Q: The target is AmmeMemoRadiSam system protein B from Thermococci, and the binder is an antibody Fv.

Target: MVIASTDMMHYGYAYGYMPFRARGDDLLGRIREWDFRVIQKILEFDYKGMFDEIRKMDHTMCGPGGVATAIVFSRLSGAVEAEVLHYTTSFEVSRSTDAIVGYVSIVMRKA

Starting design: VH: EVQLVESGGGLVQPGGSLRLSCAASGFTLSSYKLHWVRQAPGKGLEWVGLINPSRGKIIYDPKFQDRATISADNSKNTAYLQMNSLRAEDTAVYYCARDKQRRLYYWGQGTLVTVSS VL: DIQMTQSPSSLSASVGDRVTITCRASRDIDIFLNWYQQKPGKAPKVLIYYGFLLAEGVPSRFSGSGSGTDYTLTISSLQPEDFATYYCLQNKTKPYTFGQGTKVEIK

In silico complex, binder last:
């Protein structure tokens, strides 16, 4: 069993990264959708596709090399299933829209 | 092509038992989680339980746990649901479904169980 | 057990209408919500998983939103093939539980 946790999108004026604009709960939903374009590649064990999405989106995900290593190690260890354990944003705590960070935890395991 | 085919439904008397089969093709059953879901006529969907053969794990909705047994035969690529002490409210179409990354993506067409005197 | 409550239980709509169905969980289910479509005599078909991701082959007029306890399925422009019963499913915590269903009927 391999668990990968990482910071995803760094959205907002404070980060200089606003690939879209939206309000309130629509903003948090758009941020989650943005992050899941990358996360979906990780769930498929597709680390090359993960890097391709990050490049295409200019995504701000932290440590993609470490996640790619986790993918490869988990597959060599017999993993066939990857699942999101938790996804959240810094907004859940800070309540600020000036700077929002997405967070994800993913488990890779035998079914 | 992934396929699931349920069988073994039919008419059974209250208090009786029967064993439903879910024959899998296009994939190795023991590598995936398989779920049983039922639907009474005109009613909603109800999750019965799952088997995860790779971890040796079987989980039931507690309301079925004392009278249902989920199992699998890897040599036949087939899963089973044994139901005992059947009642009229167990009348339903029973589906098997294969999990695909947090969704029930592949479904059989179901087998009807009718519990009636 | 987590109870899932859908609203409305049924609705009537015309082709081209925007349709919204809601699902409320009795406890926080994070993002672990599916939406299913079922037509009479057929097995259910998954539309949405993780609250908002479209399953393979699902038309883009379907969308999901929400997190925590409150979730919404939206059909932006209803088509003739969309008249069906819709179910939410939470799969955060076993036993997995379905909502009671929402029947979408032609007006």
């Amino acid at each position: 069993m391999v668990i990968a946790s990482t910071d995803m999108m760094h959205y907002g004026y404070a980060y200089g990264y606003m690939p879209f604009r939206a309000r309130g709960d629509d903003l948090l939903g758009r941020i989650r959708e943005w992050d899941f374009r990358v996360i979906q590649k990780i769930l498929e064990f597709d680390y090359k596709g993960m890097f391709d999405e990050i490049r295409k989106m200019d995504h701000t995900m932290c440590g993609p090399g470490g996640v790619a290593t986790a993918i490869v190690f988990s597959r060599l260890s017999g993993a066939v299933e990857a699942e999101v354990l938790h996804y959240t944003t810094s907004f859940e705590v800070s309540r600020s829209t000036d700077a929002i960070v997405g967070y994800v935890s993913i488990v890779m395991r035998k079914a | 092509e992934v396929q699931l085919v349920e069988s073994g439904g039919g008419l059974v008397q209250p208090g009786g038992s029967l064993r439903l089969s879910c024959a899998a093709s296009g994939f190795t059953l023991s590598s995936y989680k398989l779920h049983w879901v039922r639907q009474a006529p005109g009613k909603g969907l109800e999750w019965v339980g799952l088997i995860n053969p790779s971890r040796g794990k079987i989980i039931y909705d507690p309301k079925f746990q004392d009278r249902a047994t989920i199992s699998a035969d890897n040599s036949k690529n087939t899963a089973y649901l044994q139901m005992n002490s059947l009642r009229a409210e167990d009348t339903a179409v029973y589906y098997c479904a294969r999990d695909k990354q947090r969704r029930l993506y592949y479904w059989g067409q179901g087998t009807l169980v009718t519990v009636s005197s | 057990d987590i109870q899932m409550t859908q609203s409305p239980s049924s609705l009537s709509a015309s082709v081209g209408d925007r349709v919204t169905i809601t699902c409320r969980a009795s406890r926080d289910i994070d993002i672990f919500l599916n939406w299913y479509q079922q037509k009479p005599g057929k097995a259910p078909k998954v539309l949405i998983y993780y609250g908002f991701l479209l399953a393979e082959g699902v038309p883009s007029r379907f969308s999901g939103s929400g997190s925590g306890t409150d979730y919404t399925l939206t059909i932006s422009s209803l088509q003739p093939e969309d008249f069906a019963t819709y179910y939410c499913l939470q799969n955060k915590t076993k036993p997995y539980t379905f909502g009671q269903g929402t029947k979408v009927e032609i007006k």

How does this design sit on the target?

A: It has no reliable placement. All structures and binding outcomes here are computed by a prediction model rather than measured. Residues are numbered sequentially along each chain, not by an antibody scheme. Each mutant is built on the template, meaning the best design so far.

Q: What happens with heavy Lys33 to His in CDR-H1 and light Leu53 to Trp in CDR-L2?

A: Without a settled pose, neither original residue has known partners. Predicted affinity falls, and the mutant is also too uncertainly placed to show why.

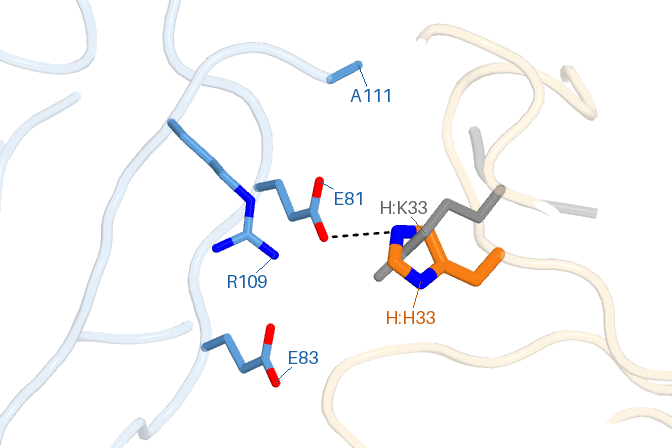
Heavy Lys33 to His near target Glu81, Glu83 and Arg109, with the old side chain gray, the new one orange and target residues blue. In every panel, a dashed line is a polar contact in that particular model; only those that persist from model to model count as bonds in the text.

Q: And heavy Arg102 to Thr in CDR-H3, with light Tyr50 to Phe in CDR-L2?

A: This mutant is predicted to bind more weakly. It gives up a positive charge and a hydroxyl, but there are no dependable contacts to interpret.

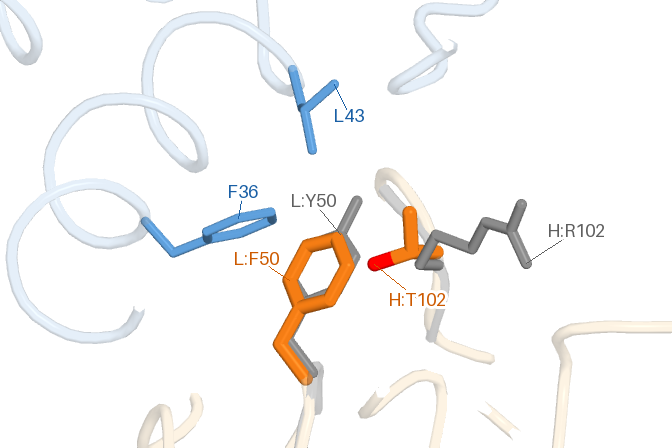
Light Tyr50 to Phe and heavy Arg102 to Thr with target Phe36 and Leu43, the old binder overlaid on the new pose.

Q: What about heavy Asn52 to Phe and heavy Arg55 to Tyr, both in CDR-H2?

A: The modelled interaction gets weaker. Exchanging these polar side chains for aromatic rings leaves the pose unresolved.

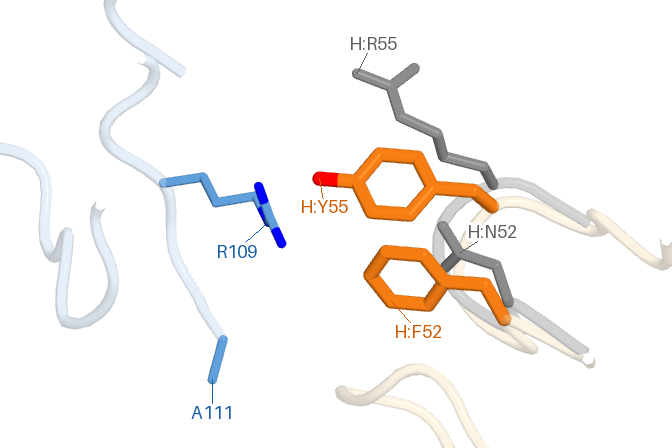
Heavy Asn52 to Phe and Arg55 to Tyr with target Arg109 and Ala111, the old binder overlaid on the new pose.

Q: Heavy Arg102 to Lys, together with light Phe52 to Pro in CDR-L2?

A: Predicted affinity drops, so the starting design remains the template. Proline may constrain the loop unfavorably, though without a trustworthy pose that is conjecture.

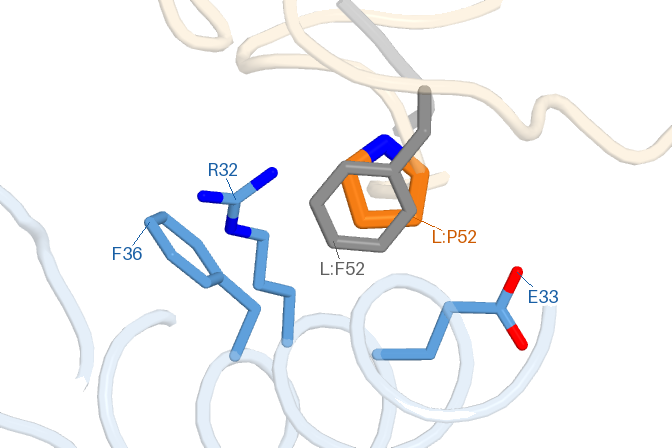
Light Phe52 to Pro near target Arg32, Glu33 and Phe36.

Q: How about heavy Ser31 to Asp and heavy Tyr32 to His in CDR-H1?

A: The modelled interface improves, and this mutant becomes the template. A defined pose emerges, with heavy His32 hydrogen bonding to target Glu81 on a strand and heavy Asp31 grazing the target's last residue, Ala111. Histidine's bond to the carboxylate may help settle the loop, but the two mutations cannot be credited separately.

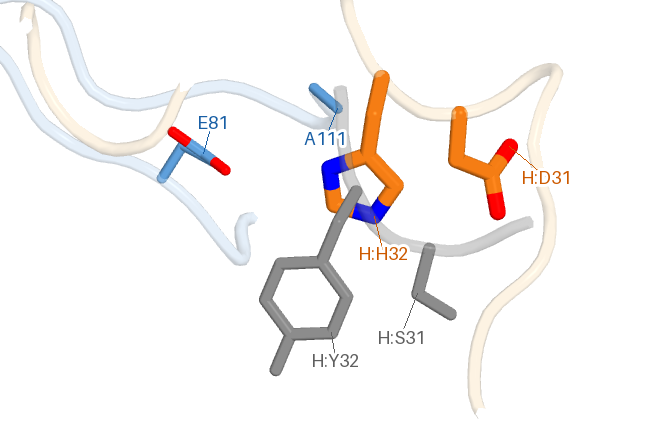
Heavy Ser31 to Asp and Tyr32 to His with target Glu81 and Ala111.

Q: What do light Gly51 to Ile and light Phe52 to Leu do?

A: Light Gly51 has no consistent partner, while light Phe52 rests against target Arg32, Glu33 and Phe36 on a helix. Predicted affinity rises, and both mutations are kept. Leucine covers the same residues, and isoleucine brushes target Arg32. Elsewhere, light Ile31 moves from that helix to target Val84, and heavy Ser54 and Arg55 gain hydrogen bonds to the backbone of target Ala111. The benefit may therefore come from a reseating of the whole antibody.

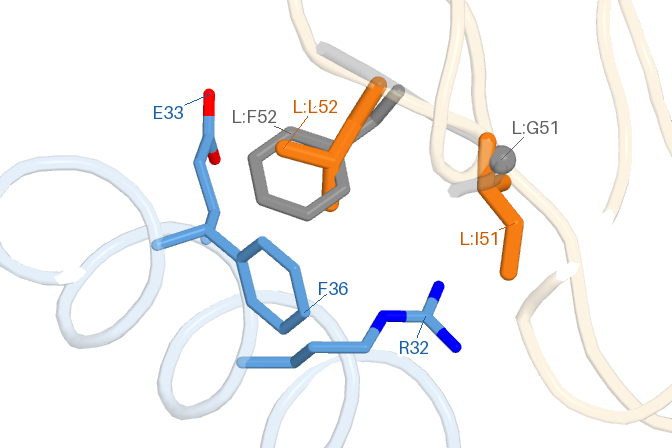
Light Gly51 to Ile and Phe52 to Leu beside target Arg32, Glu33 and Phe36.

Q: Next, heavy Tyr105 to Ala in CDR-H3 and light Phe32 to His in CDR-L1?

A: The tyrosine makes no lasting contact, and the phenylalanine skims target Val84 and Leu85. Predicted affinity is about unchanged, so the template stays. Alanine is also unengaged, and histidine skims only target Val84. Heavy Lys33 gains a salt bridge to target Glu81 while heavy Arg102 loses one to target Glu83, perhaps an even trade.

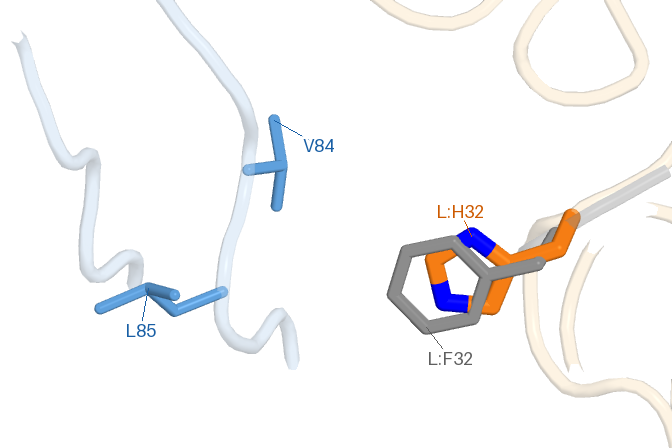
Light Phe32 to His near target Val84 and Leu85.

Q: What of heavy Gln101 to Arg in CDR-H3 and light Tyr49 to Val in the framework?

A: Heavy Gln101 hydrogen bonds to the backbone of target Leu43 and, through its own backbone, to target Glu81. Light Tyr49 hydrogen bonds to target Gln40. The modelled interface deteriorates sharply, and the pose becomes unreliable. Arginine may be too long for this spot between helix and strand, and valine has no hydroxyl to offer.

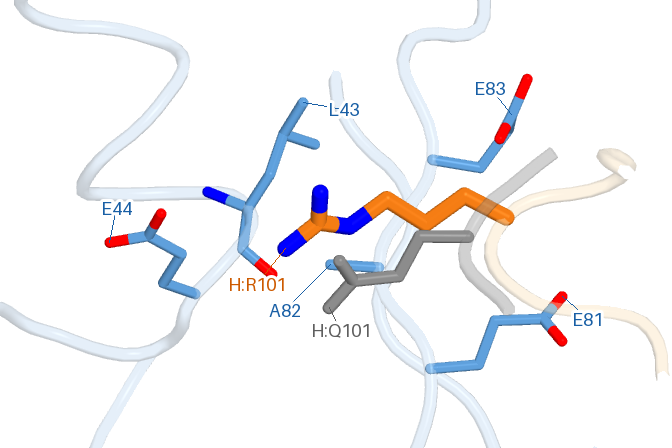
Heavy Gln101 to Arg among target Leu43, Glu44, Glu81 and Glu83.

Q: And heavy Asn52 to Leu with light Leu54 to Ala in CDR-L2?

A: The asparagine hydrogen bonds to the backbone of target Ala111, and light Leu54 just reaches target Gln40. The mutant is predicted to bind more weakly. Heavy Leu52 now lies against target Ala111, and light Ala54 keeps its marginal contact. Heavy Ser54 and Arg55 lose their bonds to target Ala111, and light Tyr49 loses its bond to target Gln40. Losing polar contacts on both chains at once may outweigh the new packing.

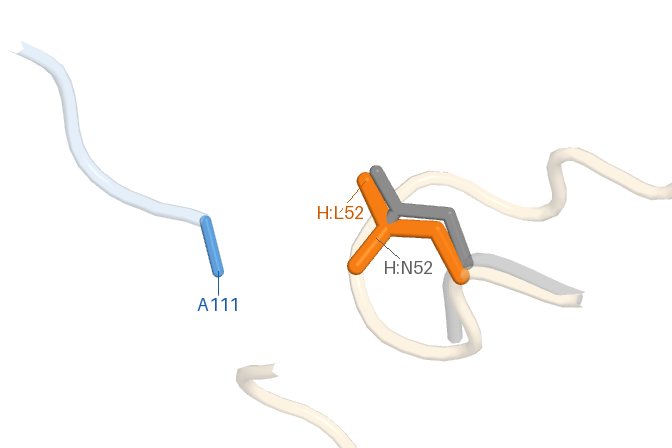
Heavy Asn52 to Leu beside target Ala111.

Q: What follows from light Asp30 to Leu and light Phe32 to Ser in CDR-L1?

A: Light Asp30 hydrogen bonds to target His86, next to where light Phe32 grazes target Val84 and Leu85. Predicted affinity falls steeply, and no dependable pose remains. Leucine's side chain cannot make that bond, and losing the ring may also unsettle the loop.

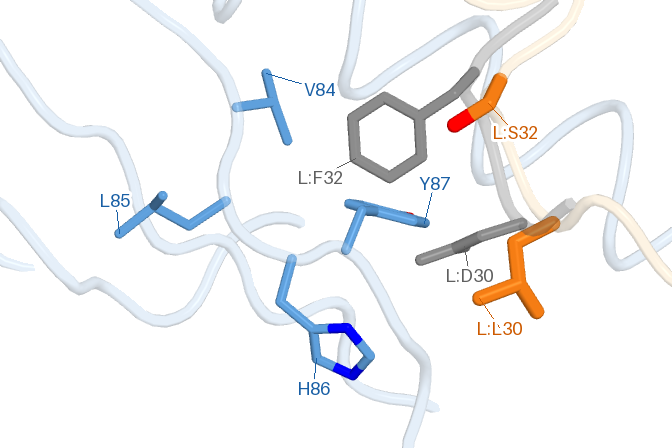
Light Asp30 to Leu and Phe32 to Ser with target Val84, Leu85, His86 and Tyr87.

Q: Heavy Ser54 to Asp, plus light Leu54 to Phe?

A: The serine bonds to the backbone of target Ala111, and the leucine brushes target Gln40. The modelled interaction gets weaker. Aspartate holds no steady contact, and phenylalanine adds bulk while still only brushing the glutamine. A negative charge may be unwelcome near the target's chain end, though either mutation could be responsible.

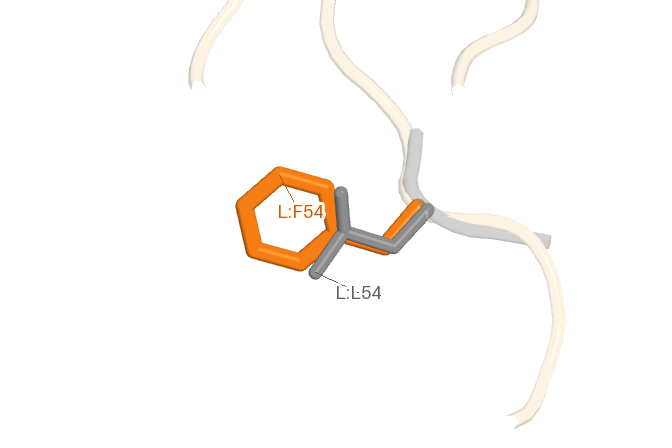
Light Leu54 to Phe, with no target residue close enough to draw.

Q: What if heavy Asn52 to Leu is paired with light Tyr50 to Asn?

A: Heavy Asn52 has its bond to target Ala111. Light Tyr50 nestles against target Phe36, Leu43 and Val84 and hydrogen bonds to that valine's backbone. This mutant is predicted to bind far more weakly and cannot be placed with confidence. The same heavy mutation did less harm in its earlier pairing, which suggests that a small polar side chain cannot replace the ring on this hydrophobic patch.

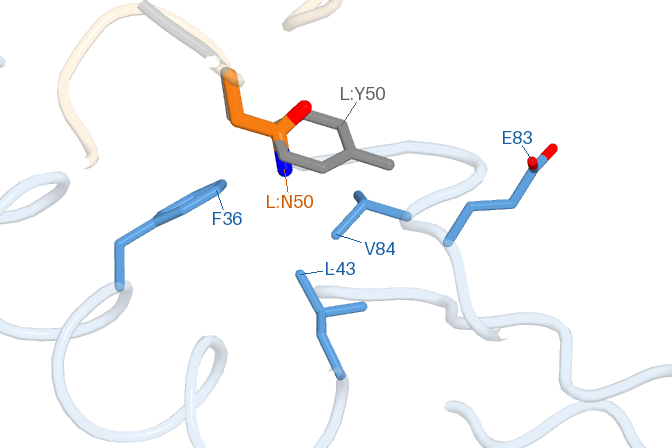
Light Tyr50 to Asn with target Phe36, Leu43 and Val84.

Q: How do heavy Gln101 to Trp and light Asp30 to Thr fare?

A: The glutamine bonds to target Leu43 and Glu81, the aspartate to target His86. There is a large fall in predicted affinity, leaving the pose uncertain. Tryptophan may crowd the strand, and threonine may be a poorer partner for histidine than a carboxylate is.

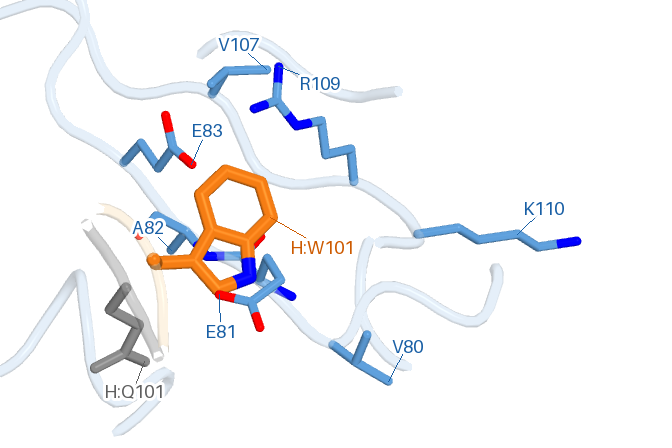
Heavy Gln101 to Trp near target Val80 through Glu83, the mutant overlaid on the template's pose.

Q: And light Tyr49 to Pro with light Tyr50 to Thr?

A: Between them, these tyrosines engage target Gln40, Phe36, Leu43 and Val84. The modelled interaction gets much weaker, with no credible placement. Neither replacement offers a broad ring tipped with a hydroxyl, so packing and hydrogen bonding probably both suffer.

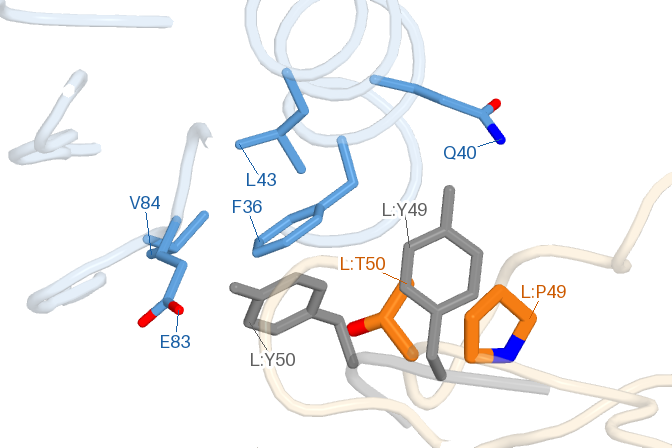
Light Tyr49 to Pro and Tyr50 to Thr near target Phe36, Gln40, Leu43 and Val84, the mutant overlaid on the template's pose.

Q: What about heavy Asn52 to Lys and heavy Ser54 to Arg?

A: Both original residues hydrogen bond to the backbone of target Ala111. Predicted affinity holds roughly level, and the template stays. Lysine only grazes that alanine, arginine finds no stable partner, and light Leu52 loses its packing against target Arg32. Heavy Arg55 loses its own bond to the alanine but also escapes the like charge of target Arg109. That relief may offset the losses, or these bonds may simply matter little.

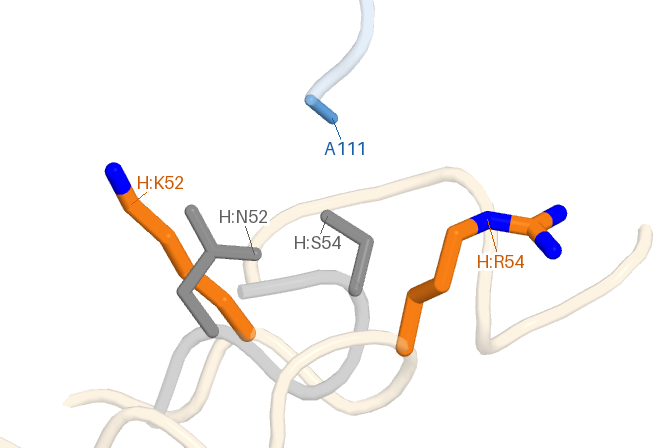
Heavy Asn52 to Lys and Ser54 to Arg near target Ala111.

Q: What comes of heavy Asp99 to Ser and heavy Arg102 to Lys in CDR-H3?

A: Heavy Asp99 sits near target Glu81, negative beside negative, while heavy Arg102 lies along target Glu83 and forms a salt bridge with it. The mutant is predicted to bind more tightly and becomes the template. Serine lightly touches target Glu81, lysine keeps the packing without the bridge, and heavy His32 gains packing against target Val80. Relief of charge repulsion is a plausible reason, although the serine mutation never appears alone.

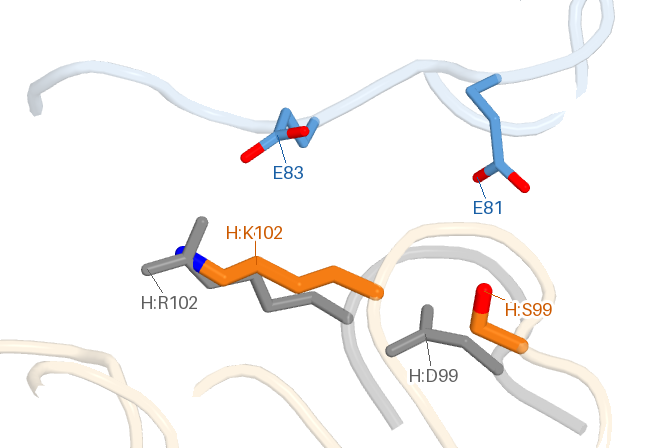
Heavy Asp99 to Ser and Arg102 to Lys with target Glu81 and Glu83.

Q: Then heavy Asp31 to Leu and heavy Ser99 to Arg?

A: The aspartate skims target Val80 and Ala111, and the serine skims target Glu81. The modelled interaction is about as strong as before, so neither mutation is kept. Leucine makes the same faint contacts. Heavy Arg99 forms salt bridges with target Glu81 and Glu83 but approaches target Arg109. Heavy Gln101 gains a bond to the backbone of target Val80 and loses its packing against target Leu43, while heavy His32 no longer packs against that valine. The gains and losses appear to cancel.

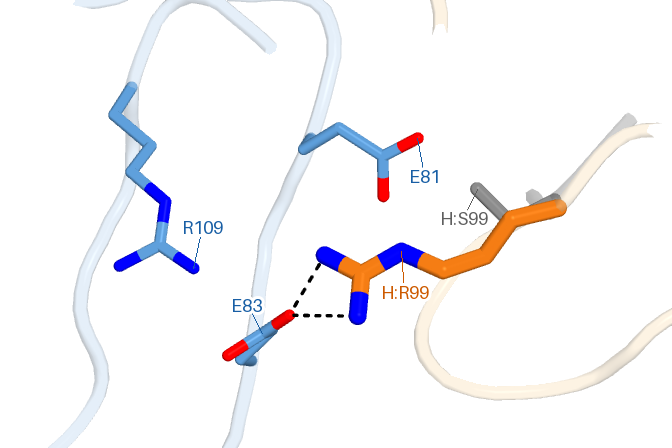
Heavy Ser99 to Arg among target Glu81, Glu83 and Arg109.

Q: And heavy His32 to Arg with heavy Gln101 to Ser?

A: In this template, the histidine rests on target Val80. The glutamine packs against target Leu43 and Ala82, and its backbone bonds to target Glu81. The modelled interface improves, and both mutations are kept. Heavy Arg32 retains the packing and adds a salt bridge to target Glu81. Heavy Ser101 preserves the backbone bond and adds a hydrogen bond to the backbone of target Ala82. A complementary charge and a small polar side chain close to the strand may both contribute.

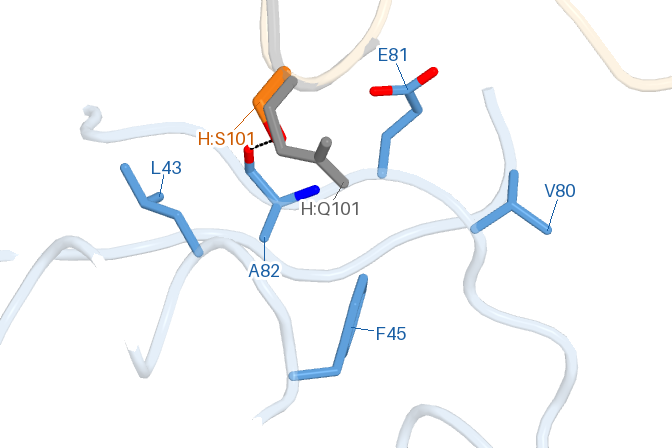
Heavy Gln101 to Ser with target Leu43, Val80, Glu81 and Ala82.

Q: Which design comes out best overall?

A: That last mutant: VH: EVQLVESGGGLVQPGGSLRLSCAASGFTLSDRKLHWVRQAPGKGLEWVGLINPSRGKIIYDPKFQDRATISADNSKNTAYLQMNSLRAEDTAVYYCARSKSKRLYYWGQGTLVTVSS VL: DIQMTQSPSSLSASVGDRVTITCRASRDIDIFLNWYQQKPGKAPKVLIYYILLLAEGVPSRFSGSGSGTDYTLTISSLQPEDFATYYCLQNKTKPYTFGQGTKVEIK

It carries heavy Ser31 to Asp, Tyr32 to Arg, Asp99 to Ser, Gln101 to Ser and Arg102 to Lys, with light Gly51 to Ile and Phe52 to Leu. It is predicted to bind far more tightly than the starting design, though confidence in its interface is only moderate.

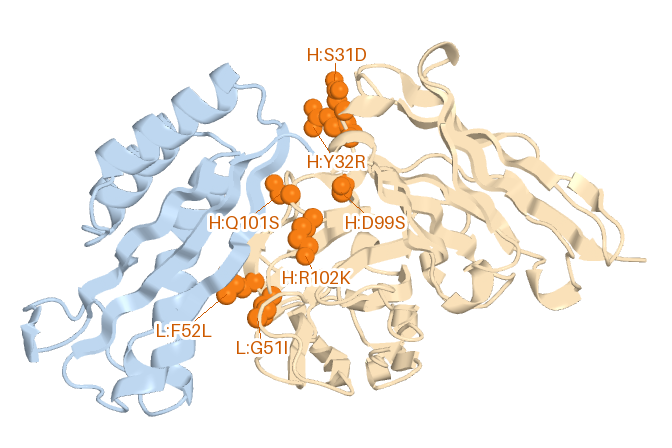
The final complex, with the target pale blue, the binder pale orange and side chains that differ from the start as orange spheres.

Q: So what does this target want from a binder?

A: On the helical side, the predictions favor aromatic and aliphatic cover. Light Tyr50 spans target Phe36, Leu43 and Val84, flanked by light Leu52, Leu53 and Ile31, while light Tyr49 hydrogen bonds to target Gln40.

Along the acidic strand, they favor arginine at heavy position 32 to pair with target Glu81, a small polar residue at heavy 101 to bond with the target backbone, lysine at heavy 102 against target Glu83, and no negative charge at heavy 99. Extra salt bridges do not guarantee a predicted gain, possibly because target Arg109 lies nearby. The CDR-H2 bonds to target Ala111 look more negotiable.

The predictions argue against replacing light Tyr49, Tyr50 or Asp30, putting a bulky residue at heavy 101, or making heavy 52 hydrophobic. Since the mutations all come in pairs, each preference for a single position remains an inference.